The target was a DUF2247 family protein from Pseudomonas citronellolis.

Target sequence: MVLDGGFCFSEAPWLGWGDIAYGLEHGFLSPVGVVEYAVEGLSAESPVEEYELACMTGDDASDVRECVGRLAASSAQDIEEAKKSWIFLIFLWVFNNKNKYRDPLGVLRSCMRILIIQSLLLL

Starting nanobody, numbered sequentially along the chain: QVQLVESGGGLVQAGGSLRLSCAASGFTGDVKLTAWYRQAPGKEREWVAAISVDEGPTKYADSVKGRFTISRDNAKNTVYLQMNSLKPEDTAVYYCYVKGSGNYWGQGTQVTVSA

Co-folded model of the target and the binder:
Amino acid sequence: MVLDGGFCFSEAPWLGWGDIAYGLEHGFLSPVGVVEYAVEGLSAESPVEEYELACMTGDDASDVRECVGRLAASSAQDIEEAKKSWIFLIFLWVFNNKNKYRDPLGVLRSCMRILIIQSLLLL
Amino acid sequence: QVQLVESGGGLVQAGGSLRLSCAASGFTGDVKLTAWYRQAPGKEREWVAAISVDEGPTKYADSVKGRFTISRDNAKNTVYLQMNSLKPEDTAVYYCYVKGSGNYWGQGTQVTVSA
């Protein structure tokens, strides 16, 4: 399941680039969604790299992933906080779009498997 | 049909100024981002400047910061790049790029700065 980048920015403006990289890596955002998120977040304080990302089309996934990787490397990553943020976004997305799914709870269960099973396998 | 028409390029001596224009038409939705790119002979296209939304923030590549100014005239649906203190290394084809309902490029306009 892939969420819209504009939705992610609107509902979770606290996301750092490490959180965005996590969502991109685990398929909760597409490269296009990352570009959408970057566009929505542009400000006078944004570095040049965020403007360059916002200008991408998202068609070249490797360029988007590379740019996000550089942006994420400048901040500490807390995987457990990233998971909480994506759980929140996925739940809210399915709730807001429940009429678009034949089985909304089934969709939620599938997405939670990605997030929860990975945690349990950290033995 | 979306159209981007660049103008204002030409030949200028080092230290001179030019103003590029990018007139946009045919958009059915809001423009989200306008940028200028340039490509010098034998080099890859490089980002120069961008302006987000109508009167939103602007940002510049380090090589042009303080010399170039991007601006927008919403009444004319036109984005400008004022280029001051031009240097020979600014010689390139300059392209307008618009992100809105889609991603669109202009045809390019040549800027040549002689020593």

All structures and outcomes were computed rather than measured, with each effect judged by comparing predicted interfaces.

The first candidate carried Lys59Asn in the binder's CDR2 and outperformed the starting design in silico, becoming the current lead. Lys59 had hydrogen-bonded to the backbone of target Ala44 and Ser46 while lying against target Val48 and Tyr51. Asparagine gave up the Ala44 bond and kept the rest. A short amide may have served this target loop with less flexibility to restrain, although the contacts alone did not explain the gain.

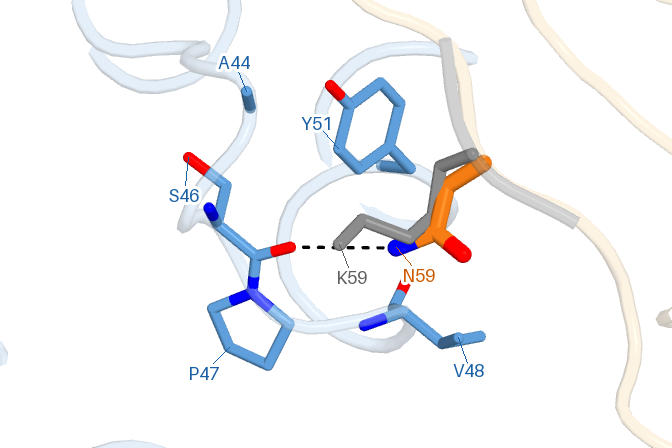
Lys59Asn is shown with the old side chain in gray, the new one in orange, and target Ala44, Ser46, Val48 and Tyr51 in blue. Dashes in these pictures mark polar contacts in a single prediction; the text follows the consensus of the predictions, so the two can differ.

Leu33Val in CDR1 and Lys99Val in CDR3 were together predicted to be deleterious. The binder shifted, and position 33 moved from target Ala54 and Cys55 to target Ser43. Lys99 had rested on target Val39 and Cys55 and bonded to the target Met56 backbone, whereas valine only grazed target Val39 and Leu42. Binder Tyr37 reached target Cys55, but binder Tyr97 lost its hydrogen bond there and binder Asn103 left target Thr57. The shorter side chains may have been unable to hold the original placement.

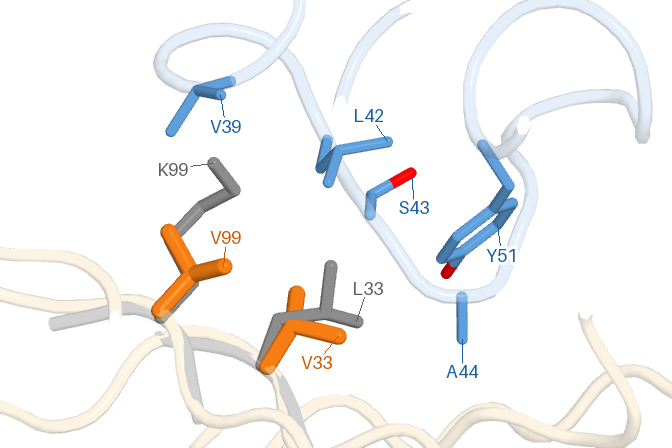
Lys99Val and Leu33Val are shown near target Val39, Leu42 and Ser43, with the old binder superimposed on the new pose.

The pairing of Leu33Ile with Asn59His underperformed the current lead by a wide margin in silico. No reliable binding arrangement emerged, so the fate of the contacts with target Ala54 and Cys55, and of the bond to target Ser46, could not be read. Isoleucine branches closer to the backbone and histidine adds a rigid ring, but this candidate could not separate their effects.

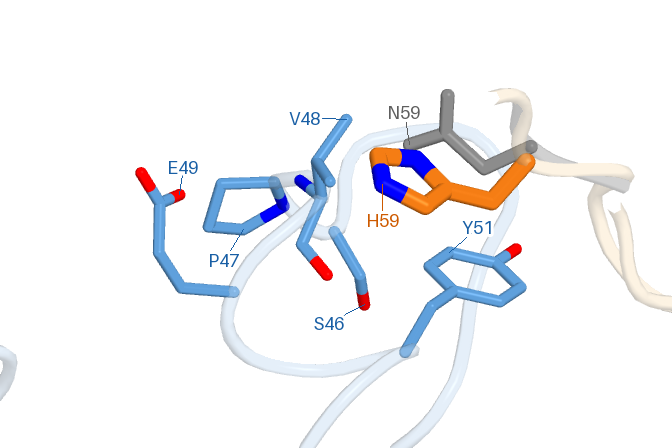
Asn59His is overlaid on the earlier pose beside target Ser46, Val48 and Tyr51.

Leu33Phe alone was predicted to be strongly deleterious. Leucine had sat against the small side chains of target Ala54 and Cys55, and with phenylalanine the binder could not be placed with confidence. A plausible inference was that this stretch of helix left too little room for an aromatic ring.

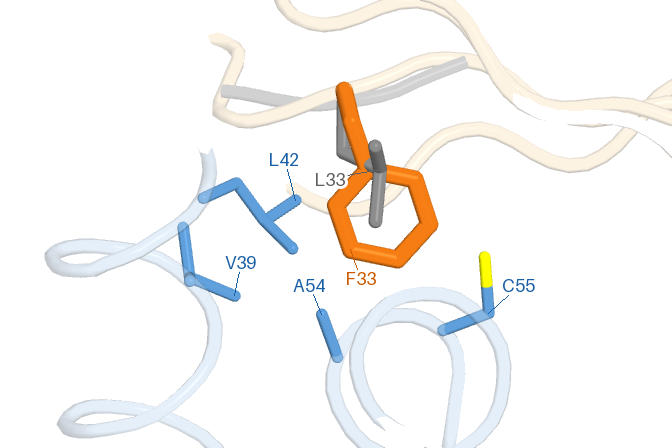
Leu33Phe is overlaid on the earlier pose among target Val39, Leu42, Ala54 and Cys55.

A candidate combining Thr58Ile and Asn59Ile in CDR2 fell far below the current lead in silico. Binder Thr58 had only brushed target Tyr51, while Asn59 had bonded to the target Ser46 backbone. The variant yielded no dependable complex. An isoleucine side chain cannot supply that bond, which made position 59 the likelier cause, though it was not isolated.

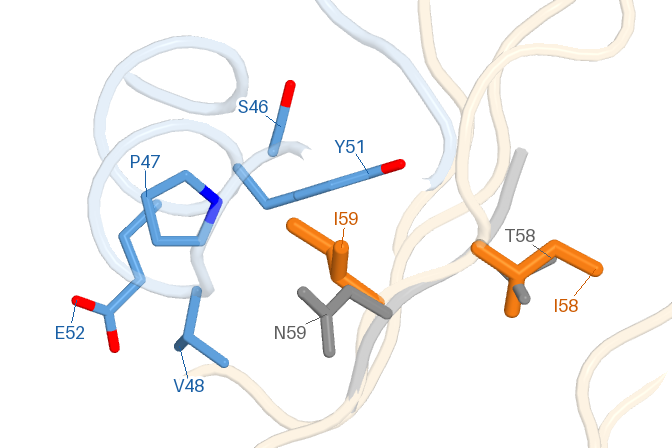
Asn59Ile and Thr58Ile are superimposed on the earlier pose near target Ser46, Val48, Tyr51 and Glu52.

Thr58Trp in CDR2 with Tyr97Gln in CDR3 was predicted to be highly deleterious. Trp58 formed a backbone hydrogen bond to target Tyr51. Gln97 preserved the bond to the target Cys55 backbone but lacked tyrosine's packing against that residue. Binder Tyr37 picked up contact with target Cys55, and binder Lys99 came away from target Val39. The added bond evidently did not compensate, perhaps because the lost nonpolar contacts mattered more.

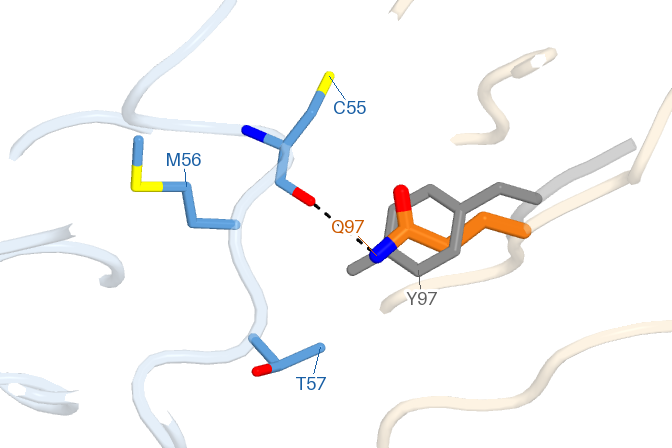
Tyr97Gln is shown beside target Cys55, Met56 and Thr57.

Asp54Lys in CDR2 was predicted to be beneficial and joined Asn59 in the current lead. Aspartate had made no consistent contact with the target. Lysine came lightly against target Glu40, and binder Ser52 gained contact with target Leu42. Replacing a negative charge with a positive one near a glutamate probably improved the local electrostatics, although no salt bridge was seen.

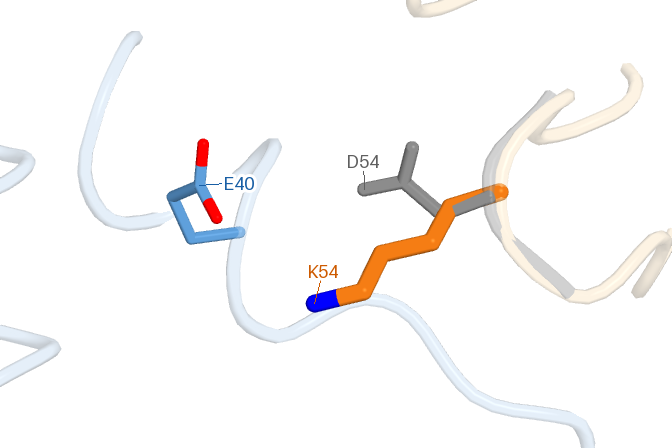
Asp54Lys is shown with target Glu40.

With Asn59Leu, the next candidate underperformed severely in silico. It had no trustworthy placement on the target. Leucine is close to asparagine in size, but its side chain cannot hydrogen-bond to the target Ser46 backbone. As a lone substitution, it suggested that nonpolar contact with target Val48 and Tyr51 was not enough at this position.

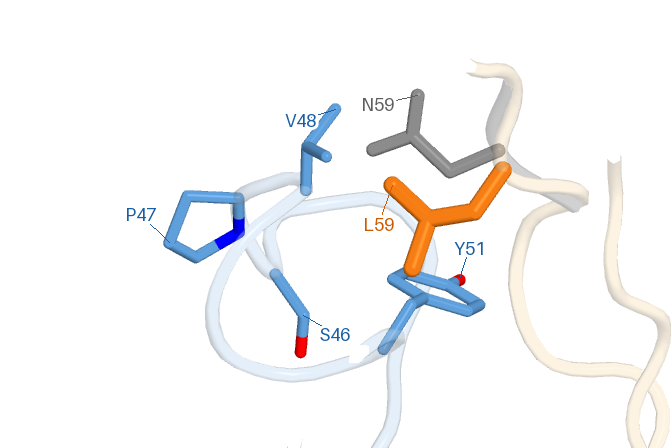
Asn59Leu is overlaid on the earlier pose next to target Ser46, Pro47, Val48 and Tyr51.

On its own, Leu33Ile was predicted to be neutral, and the current lead kept leucine. Isoleucine stayed against target Ala54 and exchanged target Cys55 for Val39 and Leu42, apparently an even trade of hydrophobic contacts. This pointed to histidine as the problem in the earlier Leu33Ile and Asn59His pair, with the caveat that the binder had since acquired Lys54.

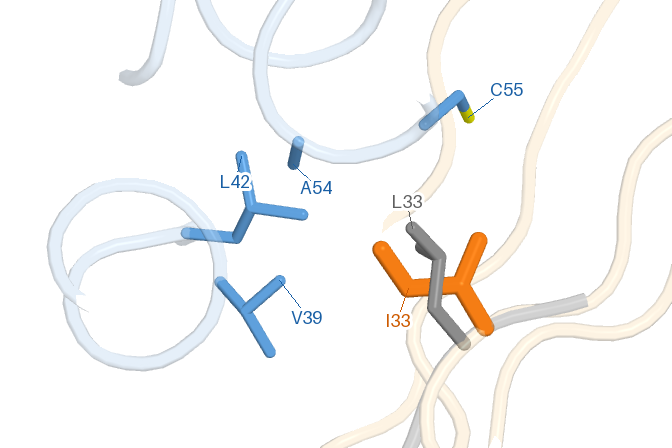
Leu33Ile is shown among target Val39, Leu42, Ala54 and Cys55.

Thr58Glu in CDR2 and Asn103Ser in CDR3 together ran about level with the current lead in silico and were not retained. Glu58 remained at the fringe of target Tyr51, as threonine had been, while the smaller Ser103 kept only a faint contact with target Thr57. Elsewhere, binder Lys32 formed a salt bridge with target Glu40. The gain and loss may have cancelled, or each may have mattered little.

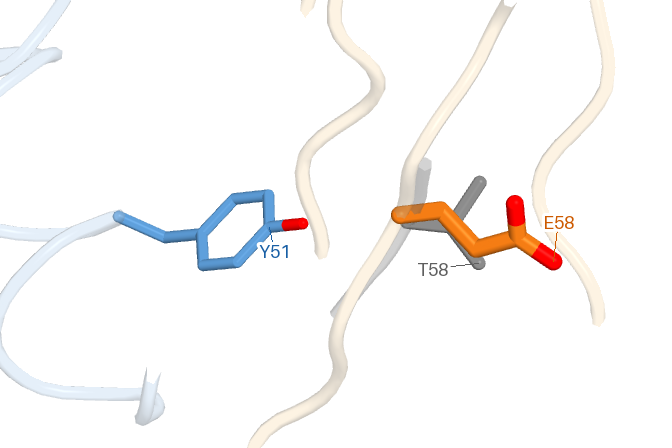
Thr58Glu is shown next to target Tyr51.

For Leu33Tyr with Tyr97Leu, the predicted effect was strongly deleterious. Both original residues had contacted target Cys55, and no credible complex formed without them. Tyrosine at 33 resembled the phenylalanine tried earlier, and leucine at 97 had no hydroxyl to offer the target backbone. Either change could have been responsible.

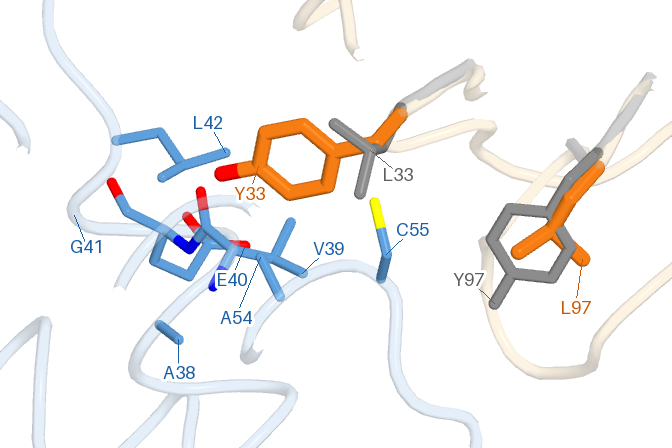
Leu33Tyr and Tyr97Leu are overlaid on the earlier pose near target Val39, Leu42, Ala54 and Cys55.

Asn59Phe combined with Tyr97Leu greatly underperformed in silico. Phe59 still lay against target Val48 and Tyr51 but made no bond to target Ser46, and Leu97 had no stable contact. Binder Trp47, in the framework, lost its packing against target Val48, Tyr51 and Glu52, possibly crowded out by the new ring. Binder Tyr37 and Lys99 gained bonds to the backbone of target Cys55 and Ala54, respectively, and binder Pro57 met target Tyr51, but these did not make up the difference.

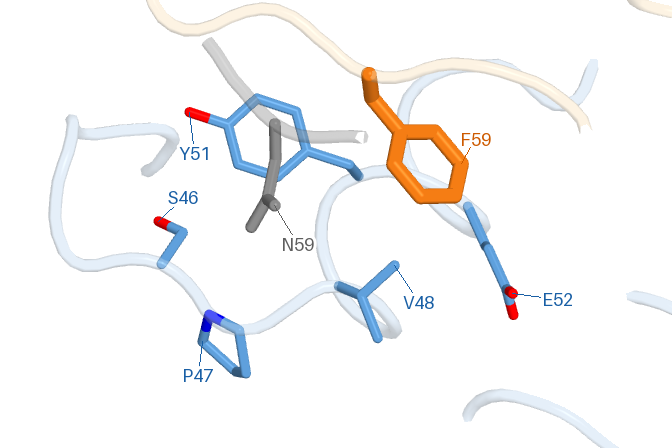
Asn59Phe is shown with target Ser46, Val48, Tyr51 and Glu52.

The single CDR3 substitution Lys99Leu was predicted to be very deleterious. Lysine had provided both packing against target Val39 and Cys55 and a hydrogen bond to the target Met56 backbone. Leucine merely skimmed target Val39 and Ala54, while binder Tyr37 came against target Cys55. As with valine earlier, a shorter hydrophobic residue seemed unable to replace a long carbon chain ending in a hydrogen-bond donor.

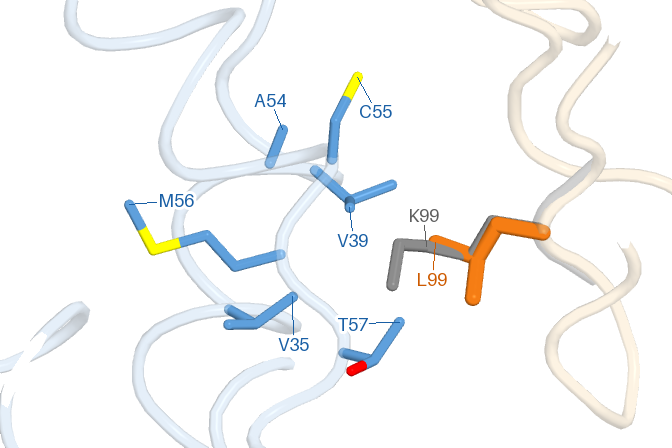
Lys99Leu is shown near target Val39, Ala54, Cys55 and Met56.

A candidate bearing Tyr97Asn and Lys99Asn trailed the current lead by a long way in silico. Its position on the target was too uncertain to interpret. Asparagine can donate hydrogen bonds but is much shorter than either original residue, so reach to the backbone of target Cys55 and Met56 probably mattered along with polarity.

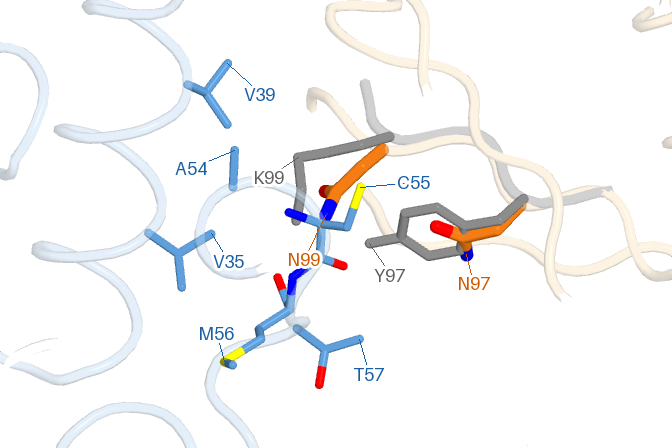
Lys99Asn and Tyr97Asn are superimposed on the earlier pose beside target Val39, Cys55, Met56 and Thr57.

Ser52Glu and Pro57Gly, both in CDR2, outperformed the current lead in silico and were carried forward with Lys54 and Asn59. Binder Glu52 kept serine's contact with target Leu42 and extended to target Tyr51. Pro57 had rested on target Ser43 and Ala44, whereas Gly57 made a backbone hydrogen bond to target Tyr51. Binder Lys32 also gained a salt bridge with target Glu40, binder Lys54 bonded to that residue's backbone, and binder Glu55 settled against target Ser43. Replacing proline frees the backbone and restores an amide hydrogen, which may have let the loop fit more closely, but neither substitution was tested alone.

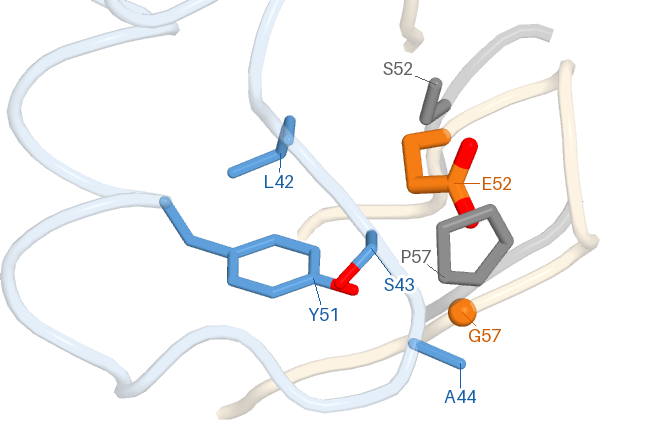
Pro57Gly and Ser52Glu are shown with target Leu42, Ser43, Ala44 and Tyr51.

Leu33Phe together with Gly57Lys was predicted to be severely deleterious. The original residues had engaged target Ala54, Cys55 and Tyr51, and the variant found no convincing placement. Phenylalanine at 33 had already done the same by itself, so little could be concluded about lysine at 57.

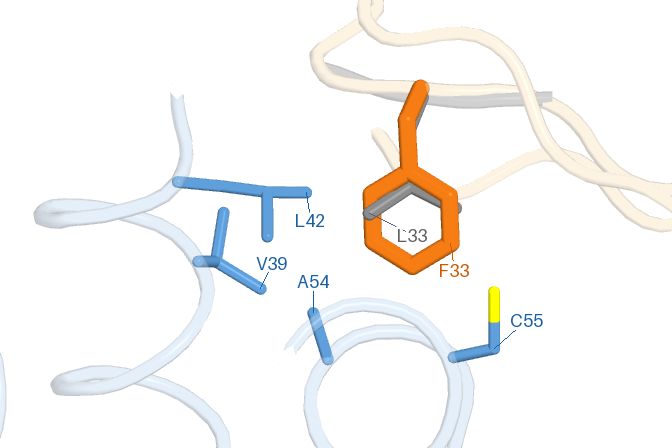
Leu33Phe is superimposed on the earlier pose beside target Val39, Leu42, Ala54 and Cys55.

Asn59Lys in CDR2 with Gly100Ala in CDR3 came out neutral in the predictions, leaving the current lead unchanged. The restored lysine bonded to the backbone of target Ala44 and Ser46 and lay against target Pro47, Val48 and Tyr51. However, a backbone hydrogen bond from binder Thr58 to target Tyr51, present in the current lead, disappeared. Neither residue at 100 engaged the target steadily. Asparagine's earlier advantage may therefore have depended on the surrounding loop, though an effect of alanine was not excluded.

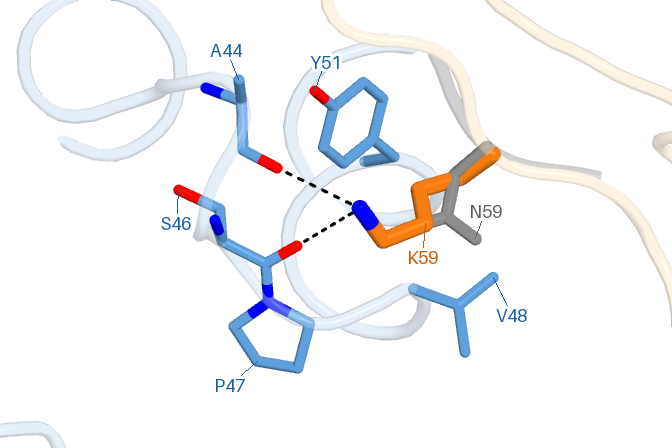
Asn59Lys is shown beside target Ala44, Ser46, Pro47, Val48 and Tyr51.

The best design overall carried Ser52Glu, Asp54Lys, Pro57Gly and Lys59Asn. It far outperformed the starting nanobody in silico, and its interface was predicted with moderate confidence.

Final sequence: QVQLVESGGGLVQAGGSLRLSCAASGFTGDVKLTAWYRQAPGKEREWVAAIEVKEGGTNYADSVKGRFTISRDNAKNTVYLQMNSLKPEDTAVYYCYVKGSGNYWGQGTQVTVSA

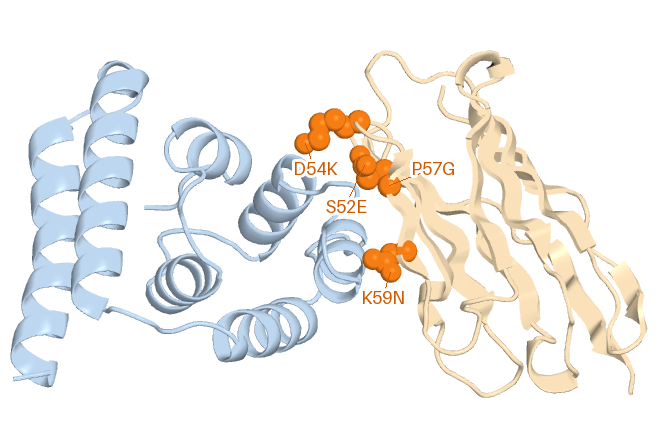
The final complex is shown with the target in pale blue, the binder in pale orange, and side chains that differ from the start as orange spheres.

The predictions favored a binder that paired hydrogen bonds to the target's backbone with packing around target Val39, Leu42, Tyr51 and Cys55. All the gains came from CDR2: lysine at binder position 54 near target Glu40, glutamate at 52 together with glycine at 57, and asparagine at 59 bonding to target Ser46, a role lysine could also fill. Elsewhere in the binder, they favored leucine or isoleucine at 33, and Tyr97 and Lys99 as long side chains that both packed and reached the backbone of target Cys55 and Met56. Binder Lys32, Trp47 and Glu55 also contributed contacts but were never varied, while positions 58, 100 and 103 each tolerated a change within a pair. The clearest things to avoid were phenylalanine at 33 and leucine at 59 or 99. Paired substitutions also argued, less directly, against tyrosine at 33, a ring or isoleucine at 59, and shorter side chains at 97 and 99.